User: The target is a nuclear transport factor 2 family protein from unclassified Paraflavitalea, possibly one domain of it.

Target sequence: MDNRKIITEFLDAFDKNDLEGILSHIAEDASWDILNDQKIVGKEALRKFFYDNQNMKVVSATREHFIVDGDRASVGGEAICKNMDSGDEYDMYYCDVYGLKNGKINNMVTYTINKKK

Starting nanobody (both chains numbered sequentially): QVQLQESGGGLVQPGGSLRLSCAASGTSYRISNMGWYRQAPGKERELVASIFLSLLTNYAESVEGRFTISRDNVKNTLYLQMNSLKPEDTAMYYCRDENTKSWGQGTQVTVSS

Folding the sequences together gives this model.
């Protein structure tokens, strides 16, 4: 099982705004800790989060730092997220830290820094 | 159904400050995607500032450096700190939940000498 490939496919689903593709890589009991915002626990809560925010799309992302060590991984870079209804954009640095189990993402911690305009 | 109520508007001198609040209620989910808009007489409603996931912010060029959007996740309250106010900032200010497209009723800001 190639954890780099799993994370690559997961991130590619964000680039395509493929919400069910994103969810297909997530374990049923997974958690996502968006630091200073919220922690979301369970795949059904994550599904609701993604669909509630489906007007928000990742329109640009880099993967400048992509490290995999067994069942742990980290991806960092820059991203732009856009409100597709208003056209408003959010420009950021990001770092996601992953844990994987049985070929699924079991947990993720996201660090985000707002870029100045 | 989300209900939004703005407060904190008023009359202020040029160069002054105001802090607007928008209390959100009527949802069990924390609202992730919010904005402040304004409408001056005879003009279209325009985005002033927006916030996503409590940390990601964006501002209109005309207010950048003077206005700060923030939120208190415990109170589910959105804020707009307005500093160095100018007569052209005079408008009715509205908060909006960008996901449900719900609007508040607005609060008036008037900047005049």
């Amino acid at each position: 099982m190639d954890n780099r490939k799993i994370i690559t496919e997961f991130l590619d689903a964000f680039d395509k705004n493929d919400l069910e593709g994103i969810l297909s890589h997530i374990a049923e009991d997974a958690s996502w800790d968006i630091l200073n915002d919220q922690k979301i626990v369970g795949k059904e809560a994550l599904r609701k989060f993604f669909y509630d925010n489906q007007n928000m799309k990742v329109v640009s992302a880099t993967r400048e730092h992509f490290i995999v060590d067994g069942d742990r991984a980290s991806v960092g870079g820059e991203a732009i997220c856009k409100n597709m209804d208003s056209g408003d954009e959010y420009d950021m640095y990001y770092c996601d830290v992953y844990g994987l189990k049985n070929g699924k993402i079991n947990n993720m911690v996201t660090y985000t820094i707002n870029k100045k305009k | 159904q989300v209900q939004l109520q703005e407060s904190g508007g008023g009359l202020v001198q040029p160069g002054g400050s105001l802090r607007l609040s928008c209390a959100a209620s009527g949802t069990s989910y924390r609202i992730s995607n919010m904005g402040w808009y304004r409408q001056a007489p005879g003009k279209e409603r325009e985005l002033v500032a927006s916030i996503f996931l409590s940390l990601l912010t964006n501002y209109a060029e005309s207010v950048e450096g003077r206005f700060t959007i923030s939120r208190d996740n415990v109170k589910n309250t959105l804020y707009l700190q307005m500093n160095s106010l100018k007569p052209e900032d005079t408008a009715m200010y509205y908060c909006r939940d960008e996901n449900t497209k719900s609007w508040g009723q607005g609060t008036q800001v008037t900047v005049s000498s």

Advisor: Every structure and outcome here is a model's prediction, not an experimental result.

User: Is R30D/E98Y a favourable change for binding?

Advisor: No, it is predicted to be unfavourable. In CDR1, D30 gives up packing on target Q38 and sits near target D52, where like charges may repel. In CDR3, Y98 reaches target N83 and S86 but loses the backbone hydrogen bond to target N55.

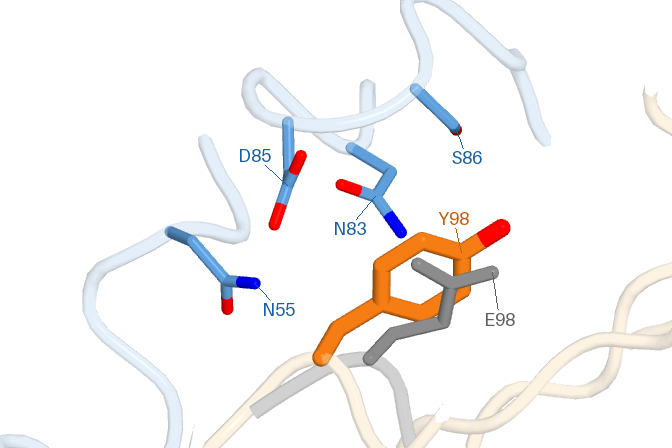
E98Y near target N55, N83, D85 and S86, with the old side chain gray, the new orange and the target blue. These views use one predicted model apiece and draw its polar contacts as dashes; only those that persist from model to model count as bonds in the text.

User: Rate Y29S/M34L/E98F: helps, hurts, or neutral?

Advisor: It helps in the model and becomes the parent sequence. F98 keeps the backbone bond and packs against target N83, D85 and S86, plausibly suiting that acidic spot better than glutamate. S29 trades packing on target D52 for a hydrogen bond to target K48. Residue 34 makes no lasting contact either way.

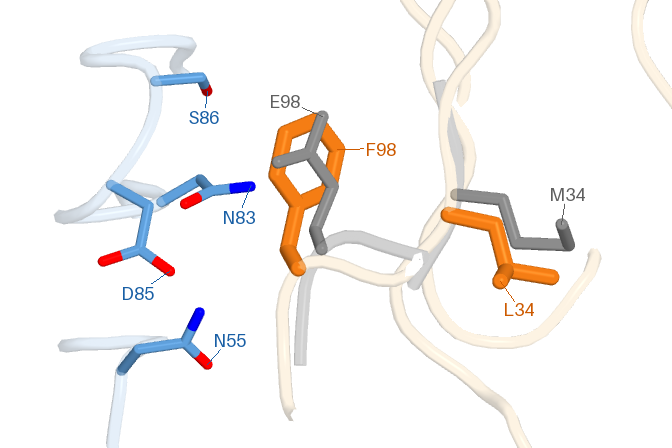
E98F/M34L with target N55, N83, D85 and S86.

User: Is this binder improved by N33T/F52M?

Advisor: It appears not; predicted binding worsens greatly. The binder's N33 hydrogen-bonds to target N55 and N83 and rests on target M56, all of which the shorter threonine loses. In CDR2, M52 still meets target M56 and Y90, but exchanges target N53 for C81.

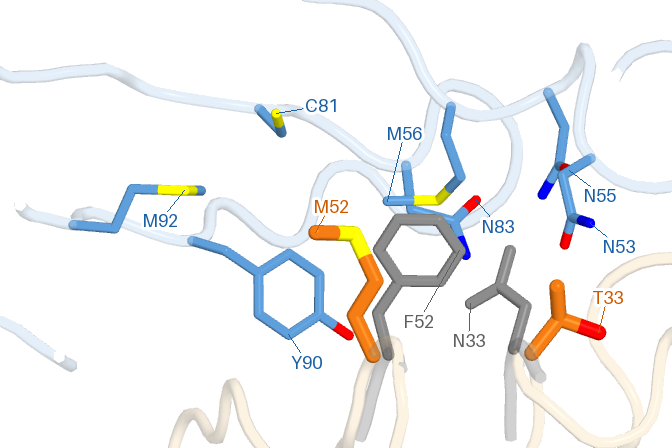
F52M/N33T with target N53, N55, M56, N83 and Y90.

User: If I introduce S29I/R30H/L55Y, does binding go down?

Advisor: Yes, it is predicted to drop sharply. I29 cannot hydrogen-bond to target K48, and H30 only grazes target Q38. Y55 in CDR2 adds bonds to target T112 and N114, so new contacts alone don't ensure a gain.

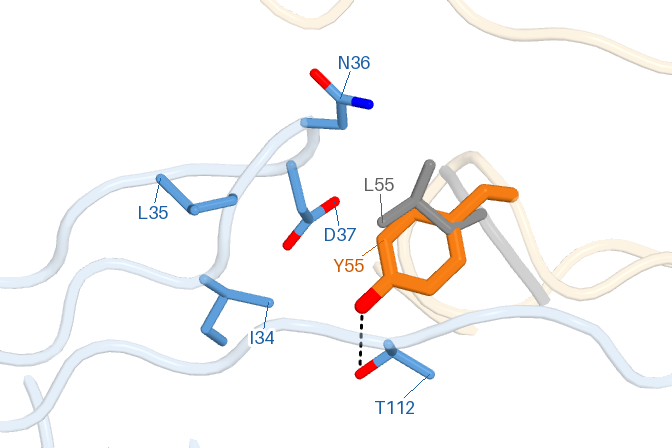
L55Y with target N36, D37 and T112.

User: Is S28R/S50R favourable?

Advisor: No, it is strongly unfavourable in the model, which finds no reliable binding arrangement. The binder's S28 has no stable contact, but S50 hydrogen-bonds to target D88 and Y90. Arginine may be too large there.

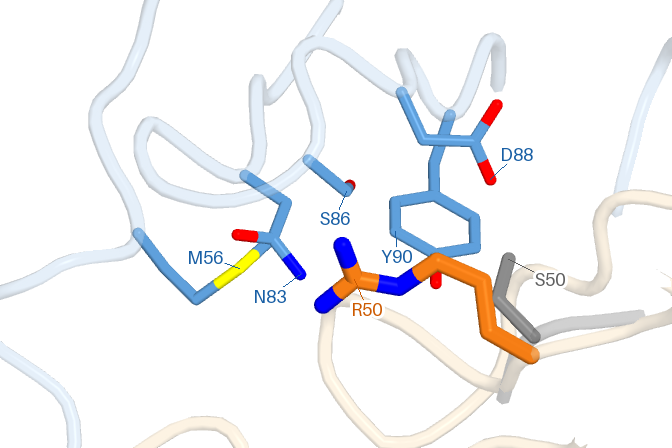
S50R overlaid on the parent's pose, with target D88 and Y90.

User: How does P30P's neighbourhood respond to R30P/L55V?

Advisor: The pair is predicted to help and is carried forward. P30 keeps the packing on target Q38 and may stiffen CDR1, while the smaller V55 shifts from target N36 to T112. Binder S32 switches its hydrogen bond from target N53 to Q38, and framework N73 gains one to target D37, though binder K101 loses its salt bridge to target D85.

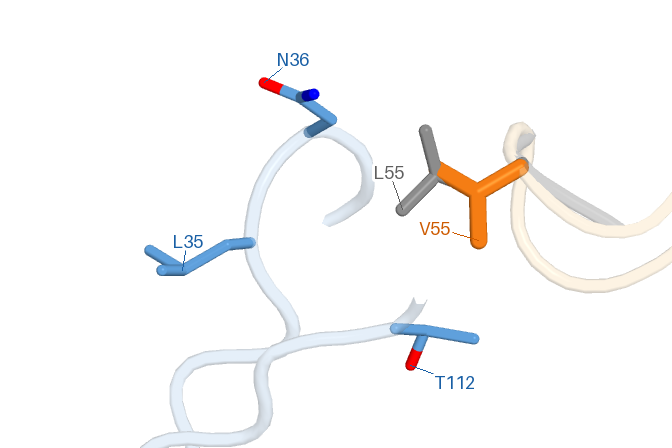
L55V with target L35, N36 and T112.

User: Does V55M/L56Q improve the binder?

Advisor: It appears not; the prediction is far worse, with no dependable pose. The parent's L56 lies against target Y90, M92, T112 and N114. Polar glutamine probably suits that partly hydrophobic patch poorly, though the longer M55 could also contribute.

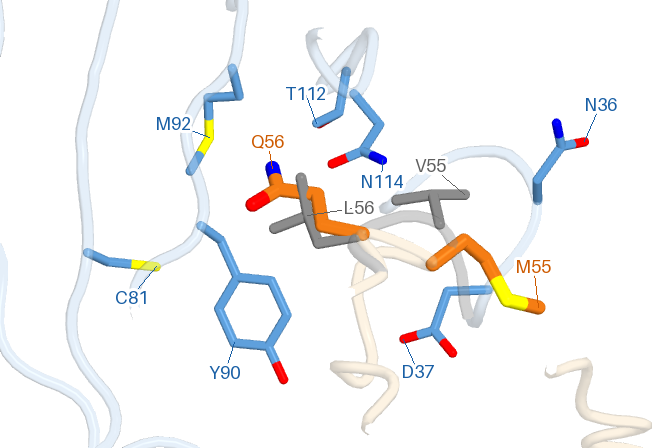
L56Q/V55M overlaid on the parent's pose, with target Y90, M92, T112 and N114.

User: With P30K/F52N/F98Y, does binding go down?

Advisor: Yes, modelled binding falls steeply. N52 keeps only target Y90, whereas phenylalanine also covers N53, M56 and C81. K30 merely brushes target Q38. Y98 gains a hydrogen bond to target D88 but, as in round 1, lacks the backbone bond to target N55.

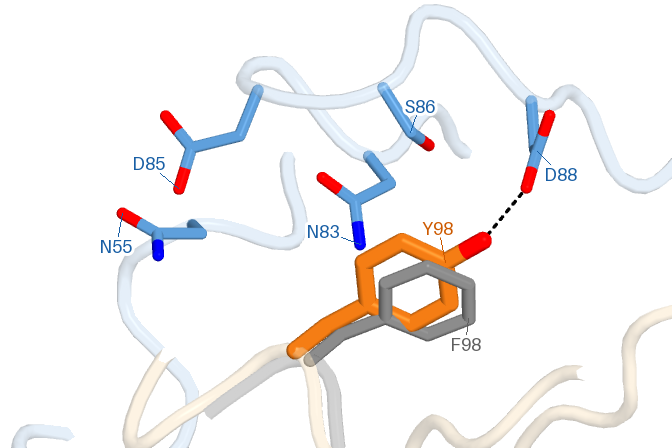
F98Y with target N55, N83, D85, S86 and D88.

User: Is P30I/S32T/T100S a favourable change?

Advisor: It is predicted to be neutral, so the parent sequence stays. I30 packs on target Q38 as proline does, T32 hydrogen-bonds to target N53 instead of Q38, and residue 100 stays out of steady contact.

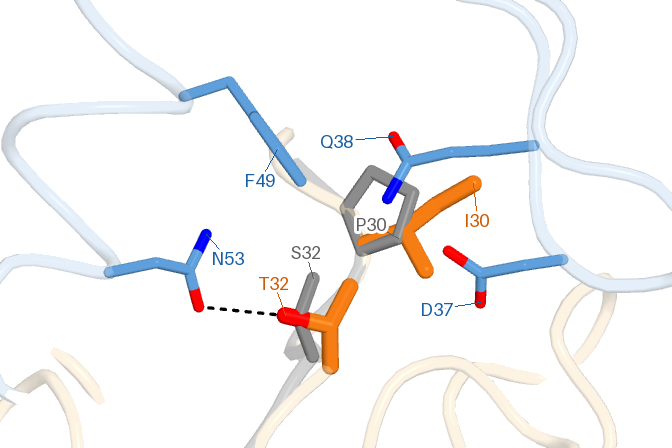
S32T/P30I with target Q38, F49 and N53.

User: Rate L53V/N99S.

Advisor: It helps in the model and gives the new parent sequence. V53 retains leucine's packing on target I34, D37 and F49 with a smaller side chain. S99 stays against target D52 but loses hydrogen bonds to target D52 and N53. The contacts don't explain the gain.

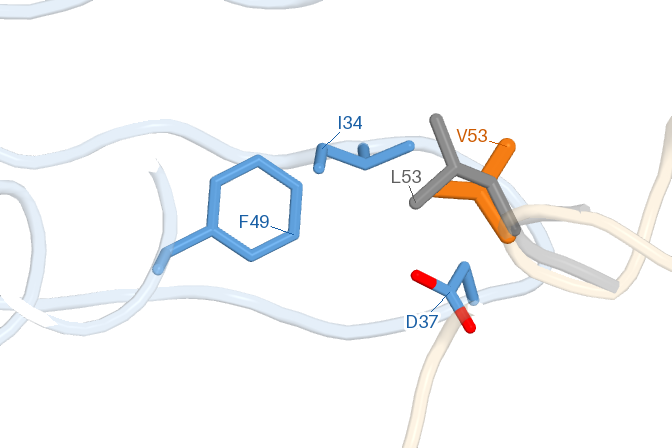
L53V with target I34, D37 and F49.

User: Is the binder improved by R96D/F98L?

Advisor: It appears not; computed binding worsens. In CDR3, D96 forfeits arginine's salt bridge to target D85. L98 keeps the backbone bond to target N55 but loses the ring's packing on target N83, D85 and S86.

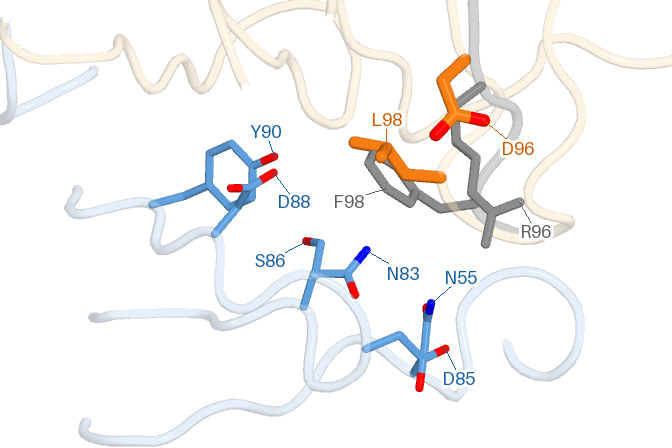
F98L/R96D with target N55, N83, D85 and S86.

User: If I make S54G/S99R, does binding drop?

Advisor: Yes, by a large predicted margin. Glycine removes the CDR2 hydroxyl that hydrogen-bonds to target D37. R99 forms a salt bridge with target D52 but also approaches target K48, whose positive charge may offset that benefit.

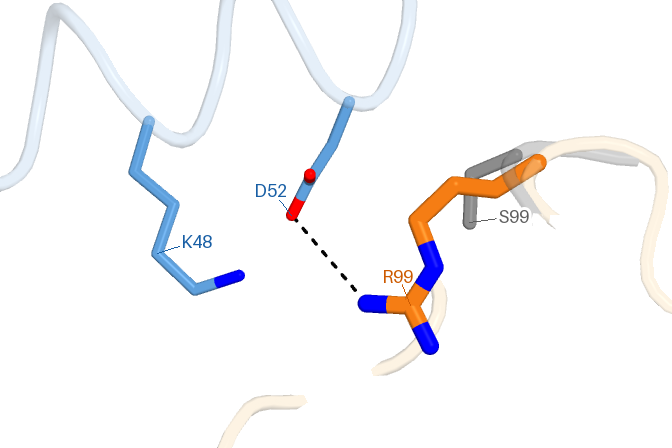
S99R with target K48 and D52.

User: Is F52I/K101Y favourable?

Advisor: No, it is predicted to be very unfavourable, and the binder finds no convincing placement. The parent's K101 hardly reaches target D85, so losing the F52 ring against target N53, M56 and Y90 is the likelier cause.

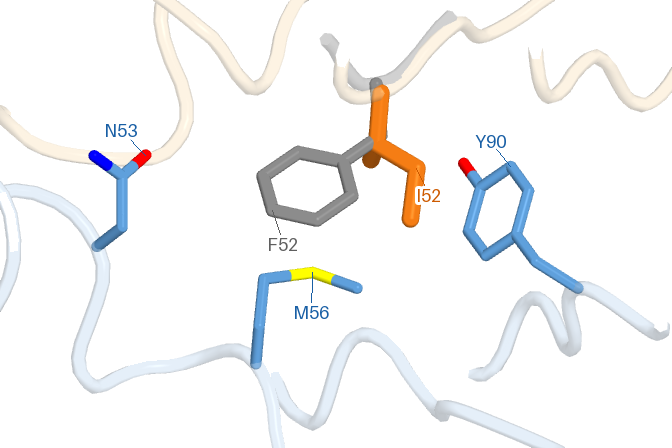
F52I with target N53, M56 and Y90.

User: Does S29Y/V53H/T57E help, hurt, or neither?

Advisor: It hurts badly in the model. Y29 and H53 add hydrogen bonds to target D52 and D37 respectively, but E57 keeps only the backbone bond of threonine's pairing with target N114. Histidine may also be too polar beside target I34 and F49.

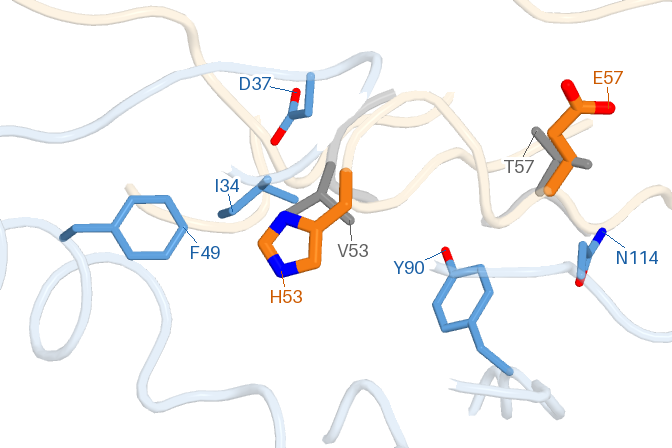
V53H/T57E with target I34, D37, F49 and N114.

User: Does T57N/N58A/F98L improve things?

Advisor: It appears not; predicted binding weakens. N57 preserves the bonds to target N114, but A58 loses hydrogen bonds to target K117 and the E89 backbone. L98 again sheds the ring's packing and, as in round 11, binder N33 lets go of target N55 and M56.

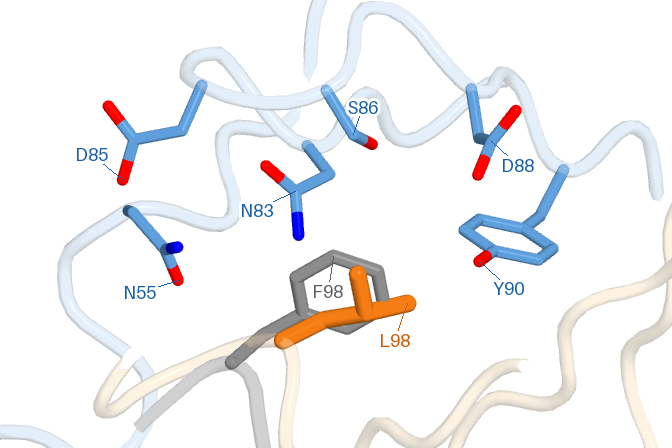
F98L with target N55, N83, D85 and S86.

User: Does binding go down with S32Y/S50A/L56F?

Advisor: Yes, it is expected to drop heavily, and no trustworthy pose emerges. A50 cannot hydrogen-bond to target D88 and Y90. The rings at binder positions 32 and 56 may crowd target Q38 and the Y90/M92 patch, but the causes can't be separated.

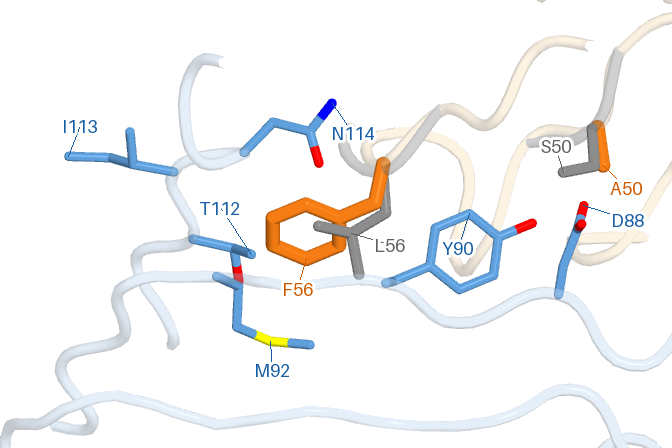
L56F/S50A overlaid on the parent's pose, with target D88, Y90, M92 and T112.

User: Is F52L/R96L a favourable change?

Advisor: No, the prediction is much worse. L52 reaches target M56 and Y90 but not N53, and L96 cannot form the salt bridge to target D85. Binder N33 also loses target N55 and M56.

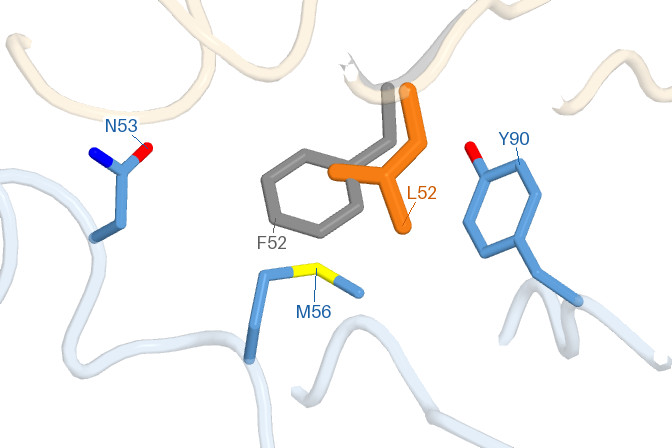
F52L with target N53, M56 and Y90.

User: Rate S29T/F52L.

Advisor: It hurts greatly in the model. Binder residue 29 only skims target K48 before and after, while L52 again misses target N53 and binder N33 loses the same partners. With R96 intact this time, suspicion falls on the missing ring.

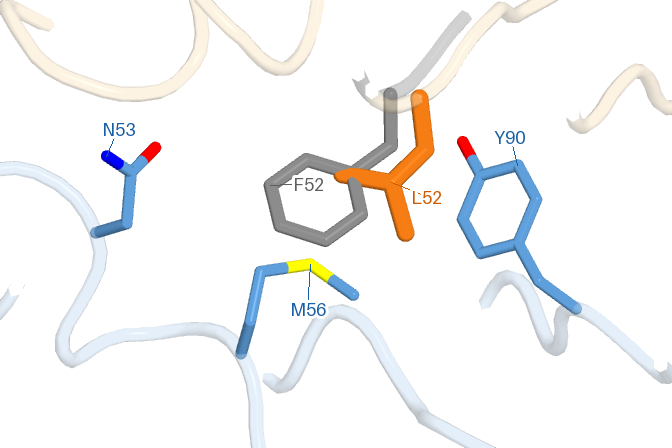
F52L again, with target N53, M56 and Y90.

User: Which design is best overall, and what does this target want?

Advisor: The round 10 design, with Y29S/R30P/M34L/L53V/L55V/E98F/N99S, is predicted to bind far better than the start, with a confidently modelled interface.

Final sequence: QVQLQESGGGLVQPGGSLRLSCAASGTSSPISNLGWYRQAPGKERELVASIFVSVLTNYAESVEGRFTISRDNVKNTLYLQMNSLKPEDTAMYYCRDFSTKSWGQGTQVTVSS

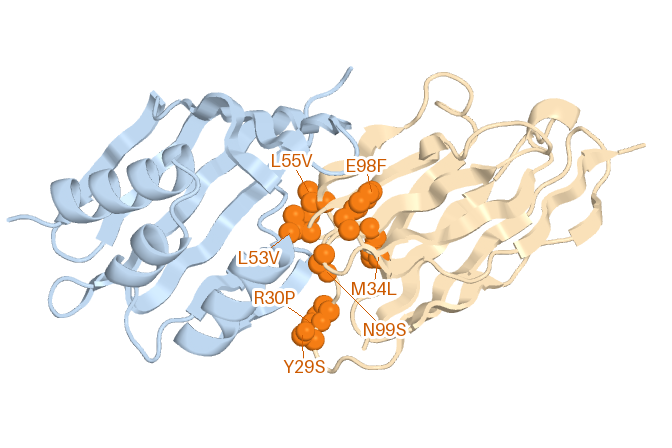
The final complex, with the target pale blue, the binder pale orange and changed side chains as orange spheres.

The predictions favour a CDR2 core with phenylalanine at 52 against target M56 and Y90, leucine at 56 on target Y90 and M92, and compact valines at 53 and 55. Around it they favour small polar side chains: binder S50 for target D88 and Y90, S54 for D37, T57 for N114, N58 for E89 and K117, and N33 for N55 and N83. Near target D85, they prefer binder R96 and F98, and on target Q38, proline or isoleucine at binder position 30.

They disfavour replacing F52, putting tyrosine or leucine at 98, removing the polar anchors, enlarging S50, and placing like charges near target D52 or K48. Because mutations always come in groups, each single-position preference is an inference.